# Designing a Minibinder for a DUF2188 Domain-Containing Protein

The target is a DUF2188 domain-containing protein from Catellatospora, and the binder is a minibinder of 75 residues.

Target sequence: MQRTVYRVMPAGQKWELREGERVVASHDRKEDLVNQARQTARDSKPSQLVIHDGEGRVEDESTYQDDPFPPAG

Starting design: MSLKELAEEFVKAYREYLKKGGKPLKVKLDDIWVYFRLENNIDRVLLYKEGSGEQHRYNARRVKEKPEEYFKQLL

This is the structural model for those sequences.
Amino acid sequence: MQRTVYRVMPAGQKWELREGERVVASHDRKEDLVNQARQTARDSKPSQLVIHDGEGRVEDESTYQDDPFPPAG
Amino acid sequence: MSLKELAEEFVKAYREYLKKGGKPLKVKLDDIWVYFRLENNIDRVLLYKEGSGEQHRYNARRVKEKPEEYFKQLL
Repeated sequence: MQRTVYRVMPAGQKWELREGERVVASHDRKEDLVNQARQTARDSKPSQLVIHDGEGRVEDESTYQDDPFPPAG
Repeated sequence: MSLKELAEEFVKAYREYLKKGGKPLKVKLDDIWVYFRLENNIDRVLLYKEGSGEQHRYNARRVKEKPEEYFKQLL
């Protein structure tokens, strides 16, 4: 396992940032939590950030690492 | 390219992707790869800035609605 996985997920009336099974932050507003989550993931490379919508579906995914990714072609 | 120019070129590429019926389309805007494809009935776009160590898979429509916000975080 080479990446720390963070997830932004709905939790009742709030949003939670989870590292695996642990809740590491929460906010009432999704945008505020997402901003924090991006900073957290960038600070914990290698990492992945998965953002869920209000229905629990995966909405966006980002991957962060120190070494550059190979060109996509 | 400036942020505004990147946003404009992204919108042009997204329109081309839609015009072609959602067939995969890959373009390069400066050092940023932009790759559109249909995934689970959702138009997805992969954004990857060469050398950055960051790779993002977004809903293409969301990026089209606020392209400067999404490209700003890559710069």

Every structure here is computed, and every effect on binding is a computational prediction, not a laboratory measurement.

## Strand 3 and the loops around it

In the starting design, the first parent, the side chain of binder Tyr48 on strand 3 hydrogen-bonds to the backbone of target Phe69 and packs against that residue. Binder Arg57 on strand 4 pairs backbone to backbone with target Glu61 and forms a salt bridge with it. What does the variant Y48F/R57M do?

It is predicted to leave the stability of the complex about unchanged, so the parent stays. Phe48 loses the hydrogen bond but now packs on target Phe69, Pro70 and Pro71. Met57 keeps the backbone pairing without the salt bridge. Elsewhere, binder Ser52 gains a backbone pairing with Phe69, while Gln73 loses its backbone hydrogen bond to Arg42. Perhaps the wider nonpolar packing offsets the lost polar contacts.

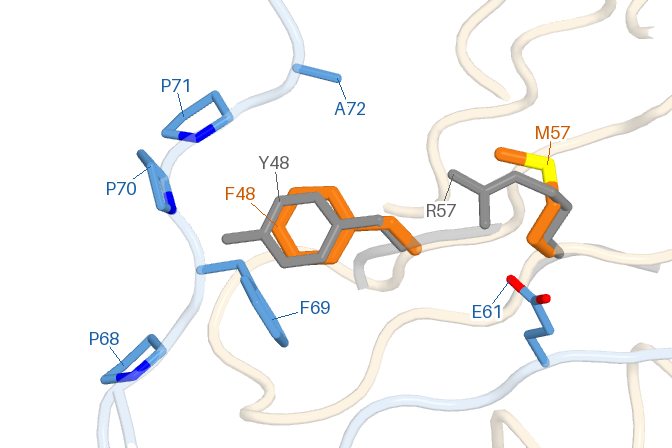
Close-up of Y48F/R57M, with the old side chains in gray, the new ones in orange and target residues, including Glu61, Phe69, Pro70 and Pro71, in blue. These views use one predicted model apiece and draw its polar contacts as dashes; only those that persist from model to model count as bonds in the text.

Binder Pro24 sits in a loop and has no lasting contact with the target. Does the change P24E matter?

The complex is predicted to be neither stabilized nor destabilized to any clear degree, and the parent is kept. Glu24 makes no lasting contact either. A residue that does not reach the target has little direct means of altering the interface, which probably explains the flat result.

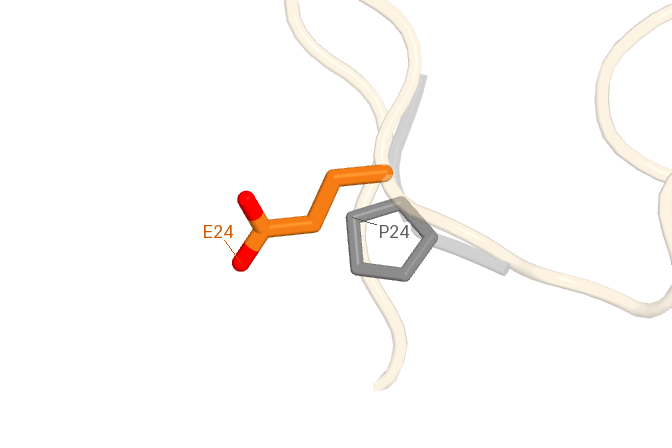
Close-up of P24E, where no target residue is close enough to be drawn.

Now consider two tryptophans at once, Y48W/G53W. Tyr48 makes the contacts with target Phe69 already described, and binder Gly53, in the loop before strand 4, pairs backbone to backbone with target Gln65. Can this part of the interface take the extra size?

This variant is predicted to destabilize the complex, and the parent is unchanged. The prediction does not settle on a reliable placement for either tryptophan, so their contacts cannot be read. Bulk is the likely problem, above all where glycine had no side chain, but the two changes were made together and cannot be separated.

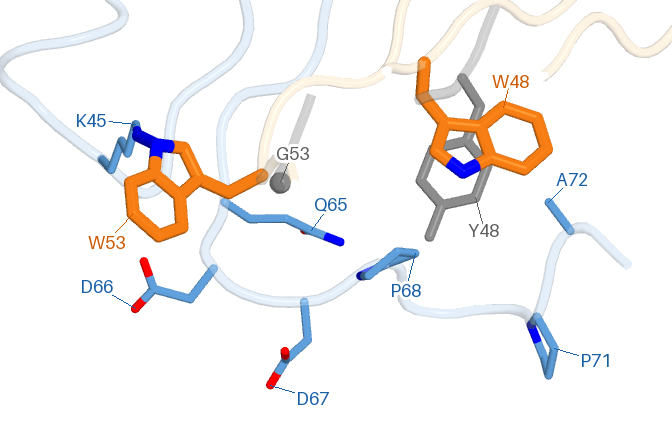
Close-up of G53W/Y48W, with target residues including Gln65, Asp66, Pro68 and Ala72.

## The turn, helix 3 and the charged pairs

The starting design is still the parent. Its loop residue Ser52 has no lasting target contact, while Gln73 on helix 3 hydrogen-bonds to target Arg38, packs on it, and makes a backbone hydrogen bond to Arg42. What follows from S52G/Q73I?

The variant is predicted to stabilize the complex, and both changes are carried into a new parent. Gly52 pairs backbone to backbone with target Phe69. Ile73 gives up the hydrogen bond to Arg38 but still packs on it, and the backbone bond to Arg42 remains. Glycine's flexibility may help the loop to pair, though the gain cannot be assigned to either change alone.

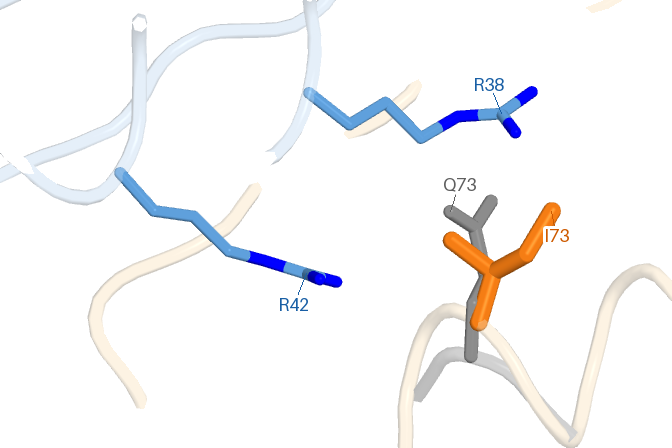
Close-up of Q73I, with target residues Arg38 and Arg42.

Two binder residues in this parent form salt bridges: Glu54 on strand 4 with target Arg42, and Arg62 on helix 2 with target Glu59. Glu54 also packs on Tyr64, and Arg62 on Glu59. How does the complex respond to E54R/R62Q?

It is predicted to be strongly destabilized, so the parent stands. Neither new side chain is placed with any confidence. Charge offers a plain reason: Arg54 would bring a positive group toward the positive Arg42, and the neutral Gln62 cannot form a salt bridge with Glu59. How much each change contributes is unknown.

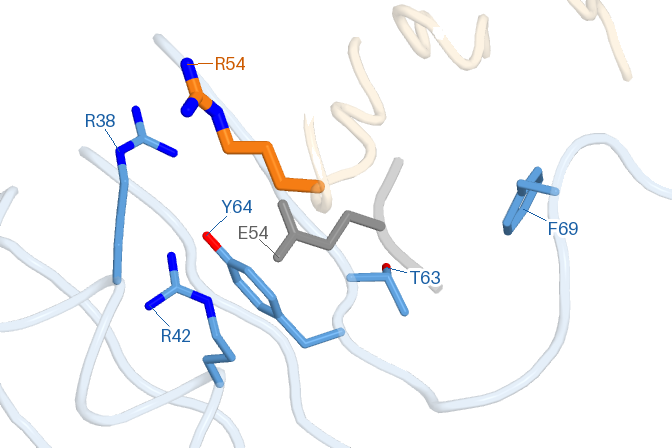
Close-up of E54R, with target residues including Arg38, Arg42 and Tyr64.

Binder Glu69, also on helix 3, has no lasting contact with the target. What if its charge is reversed, as in E69K?

This change is predicted to stabilize the complex, and Lys69 joins Gly52 and Ile73 in the parent. The lysine forms a salt bridge with target Glu31. Opposite charges attract, whereas the original glutamate shared Glu31's negative charge. As this is a single change, the predicted gain belongs to it.

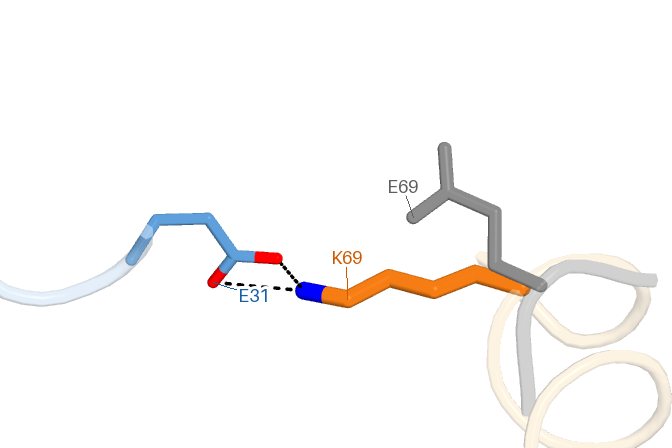
Close-up of E69K, with target residue Glu31.

## Strand 1, strand 4 and the turn again

The side chain of binder Lys26, on strand 1, hydrogen-bonds to the backbone of target Ala72 and packs on that residue. Leu75, at the binder's C-terminal end, has no lasting target contact. Is K26T/L75Q a help or a hindrance?

The pair is predicted to stabilize the complex, and both changes enter the parent. Thr26 loses the hydrogen bond but still packs on Ala72; Gln75 remains without a lasting contact. Binder Trp33 gains packing on target Pro71. A short threonine may suit the small alanine better than a long, charged lysine, but the share due to L75Q is unresolved.

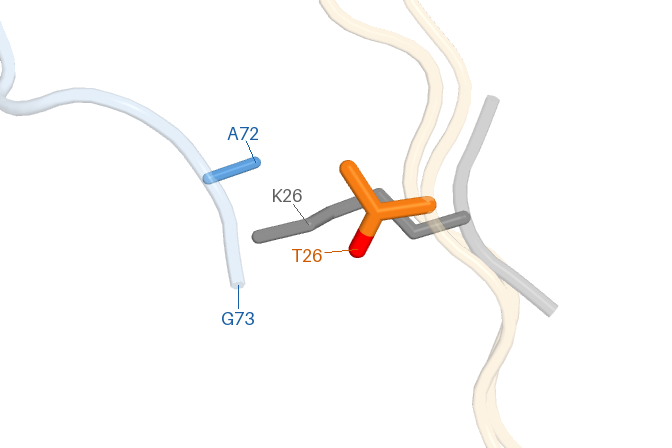
Close-up of K26T, with target residues Ala72 and Gly73.

Binder Asn59, near the end of strand 4, makes only a marginal contact with target Asp60. Would a negative charge serve there, as in N59E?

The variant is predicted to destabilize the complex, and Asn59 is retained. Glu59 touches Asp60 no more firmly than asparagine did. Repulsion is the likely reason, since the change places a negative side chain near a negative target residue.

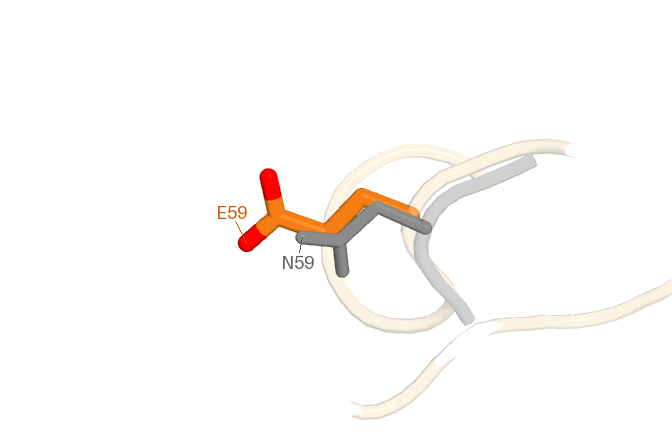
Close-up of N59E, where no target residue is close enough to be drawn.

The parent now has two adjacent glycines in the loop before strand 4. Gly52 pairs through its backbone with target Phe69, and Gly53 does the same with Gln65. What happens if both gain side chains, in G52D/G53H?

The complex is predicted to be greatly destabilized, and both glycines stay. Yet the contacts look richer. Both backbone pairings survive, and His53 also packs on target Lys45 and Pro68 and hydrogen-bonds to the backbone of Gln65 and Asp66. Binder Glu50 packs on Pro71, Gly51 pairs with Phe69, and His56 hydrogen-bonds to Arg38; only Tyr48's packing on Ala72 is lost. The contacts therefore do not explain the result. Strain in a loop that has lost two flexible glycines is one possibility.

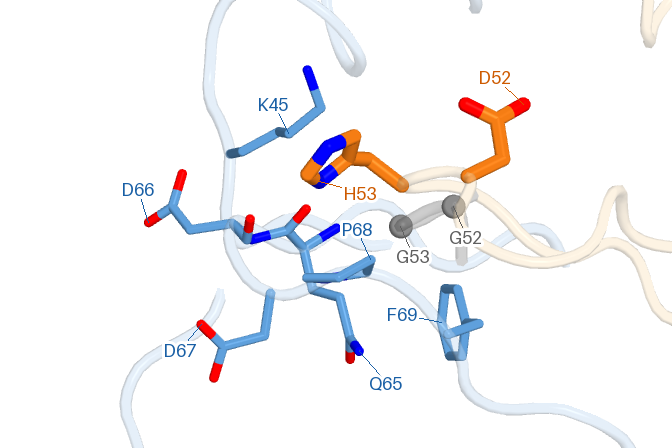
Close-up of G53H/G52D, with target residues including Lys45, Gln65, Asp66, Pro68 and Phe69.

## The middle of strand 4 and positions away from the target

Binder Gln55, on strand 4, pairs backbone to backbone with target Thr63 and packs on Phe69. Arg61, on helix 2, has no lasting target contact. What does the variant Q55E/R61E do?

It is predicted to destabilize the complex, and the parent remains. Glu55 keeps both of glutamine's contacts, Glu61 makes none that last, and binder His56 even gains a hydrogen bond to target Arg38. The contact pattern does not account for the loss. A neutral polar side chain may simply suit position 55 better than a charged one, though R61E could share the blame.

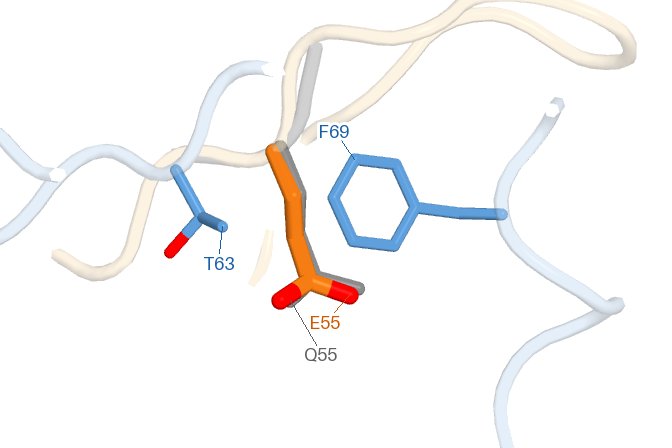
Close-up of Q55E from the variant Q55E/R61E, with target residues Thr63 and Phe69.

Does the same glutamate fare differently with another partner? In Q55E/K66R, Gln55 starts from the same contacts, and Lys66, in a loop, has no lasting contact with the target.

Here the complex is predicted to be strongly destabilized. Glu55 again keeps its pairing and packing, and Arg66 stays out of contact. Around them, Trp33 loses its packing on Ala72, and Tyr48's side chain exchanges hydrogen bonds to the backbones of Pro70 and Ala72 for one to that of Phe69. His56 gains a bond to Arg38. The weaker hold on the 70 to 72 stretch may contribute, but neither change can be singled out.

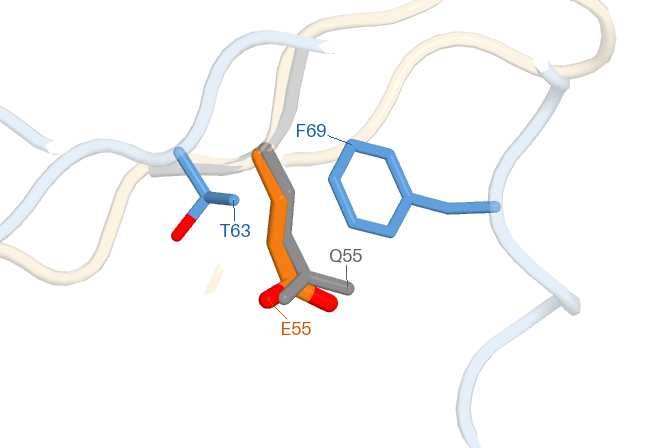
Close-up of Q55E from the variant Q55E/K66R, with target residues Thr63 and Phe69.

Binder Leu6 lies on helix 1, without a lasting target contact. Is L6I, a swap between two nonpolar residues of similar size, neutral?

No: it is predicted to destabilize the complex, and Leu6 is kept. Ile6 has no lasting target contact either, so the interface offers no explanation. Isoleucine is generally less favorable in helices than leucine, and the effect may come through the binder's own fold.

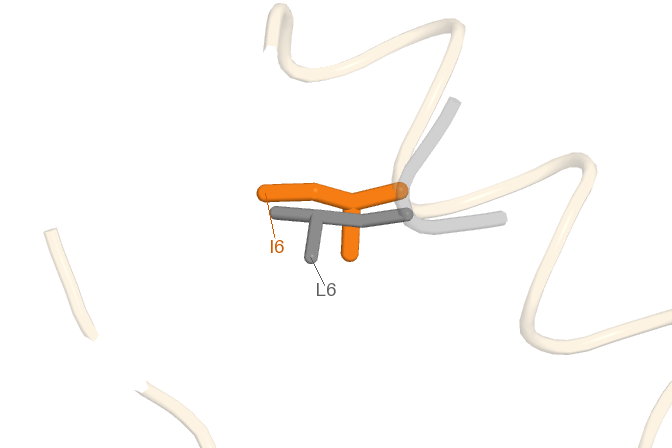
Close-up of L6I, where no target residue is close enough to be drawn.

Next comes K23R/Q55E. Lys23 is a loop residue without a lasting target contact, and Gln55 is as before. Does keeping the positive charge at 23 make the glutamate tolerable?

The variant is predicted to destabilize the complex by a large margin, leaving the parent in place. Arg23 makes no lasting contact, and Glu55 retains its pairing with Thr63 and packing on Phe69. The listed contacts are silent on the cause; the charge introduced at 55 remains a reasonable suspect.

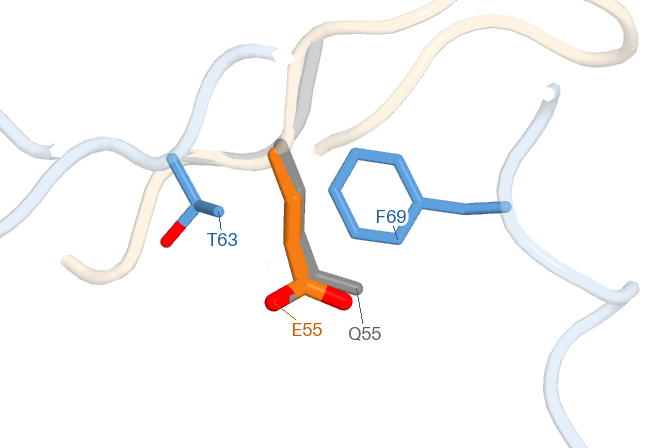
Close-up of Q55E from the variant K23R/Q55E, with target residues Thr63 and Phe69.

And if the partner is instead K20N, on helix 1, where Lys20 has no lasting target contact? The variant is K20N/Q55E, with Gln55 again starting from its two contacts.

A large destabilization is predicted once more, and the parent holds. Asn20 gains no lasting contact, and Glu55 keeps those of glutamine. The contacts give no reason. Besides the new charge at 55, this variant also removes a positive charge at 20, so the cause stays open.

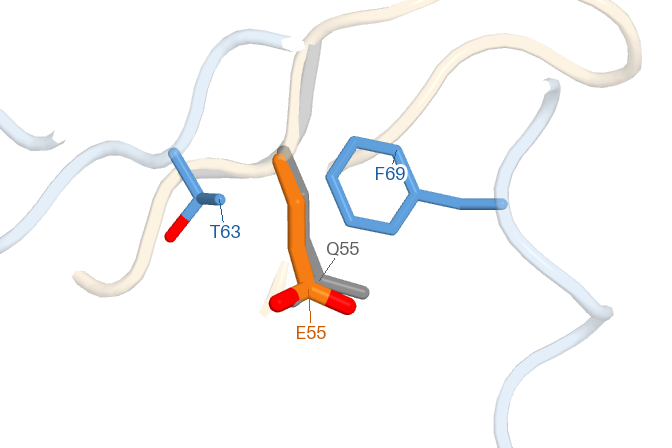
Close-up of Q55E from the variant K20N/Q55E, with target residues Thr63 and Phe69.

Pro24 still has no lasting target contact, but the parent around it now carries Thr26, Gly52, Lys69, Ile73 and Gln75. What does P24E do in this setting?

This time it is predicted to destabilize the complex, and proline stays. Glu24 makes no lasting contact, just as in the starting design, so the contacts do not explain the different result. The altered background, which includes nearby position 26, may matter.

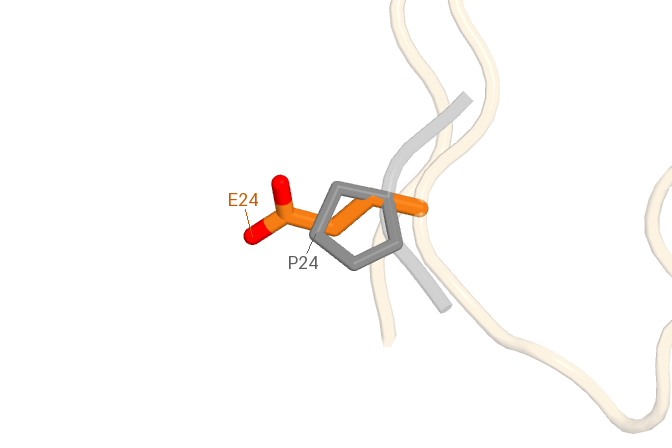
Close-up of P24E in the later parent, where no target residue is close enough to be drawn.

Finally, Q55I/N59H puts a nonpolar residue at 55, where Gln55 pairs with Thr63 and packs on Phe69, and a histidine at 59, where Asn59 has only marginal contact with Asp60. Does either position welcome the new chemistry?

The complex is predicted to be strongly destabilized. Ile55 keeps the backbone pairing but loses the packing on Phe69, and His59 only brushes target Glu59 and Asp60. Trp33 loses its packing on Pro71 and Ala72, and Tyr48 its hydrogen bond to the backbone of Pro70. The lost packing is a likely cause, though the changes cannot be separated.

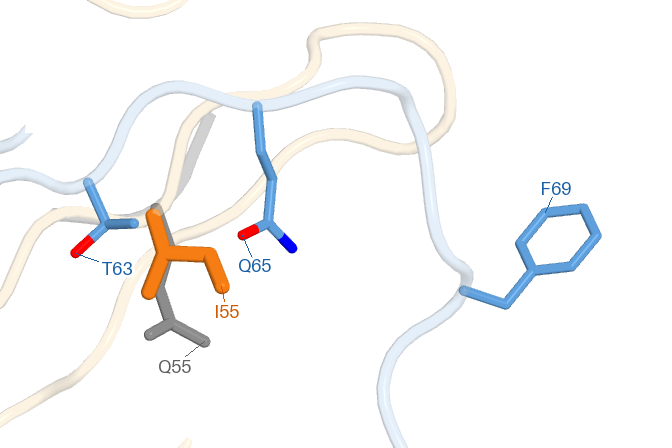
Close-up of Q55I, with target residues Thr63, Gln65 and Phe69.

## The final design and what this target wants

The last parent is the overall best. It carries K26T, S52G, E69K, Q73I and L75Q, and is predicted to be far more stable in complex than the starting design.

Final design: MSLKELAEEFVKAYREYLKKGGKPLTVKLDDIWVYFRLENNIDRVLLYKEGGGEQHRYNARRVKEKPEKYFKILQ

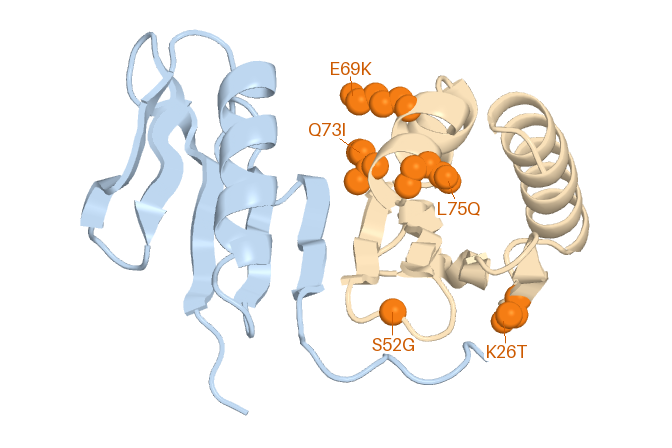
The whole final complex, with the target in pale blue, the binder in pale orange and the side chains that differ from the start as orange spheres.

The predictions favor a binder whose strand 4 pairs along the target's strand from Glu59 to Tyr64, with side chains matched to the charges nearby. A negative residue at 54 meets Arg42 and a positive one at 62 meets Glu59; changing both together was predicted to be very costly. Lysine at 69, facing Glu31, has the clearest support because it was tested alone. Arg57 pairs with Glu61, but losing that salt bridge alongside Y48F carried no clear predicted cost.

Position 55 favors a neutral, polar glutamine. Glutamate did poorly with every partner, and isoleucine did poorly beside N59H, though neither was tested alone. At 59, near Asp60, a negative charge is best avoided.

Around target residues 69 to 72, the final model relies on aromatic Trp33 and Tyr48, with small Thr26 against Ala72. Phenylalanine at 48 looked tolerable in the starting design, alongside R57M. In the loop, glycine is favored at 52 and 53, and bulky or charged replacements there are a risk. At 73, nonpolar isoleucine can pack on Arg38, although its benefit was seen only together with S52G.

Extra contacts alone are a poor guide, as the aspartate and histidine in the loop show. Nor is a residue free to change because it misses the target: L6I, and P24E in the later parent, were both predicted to do harm.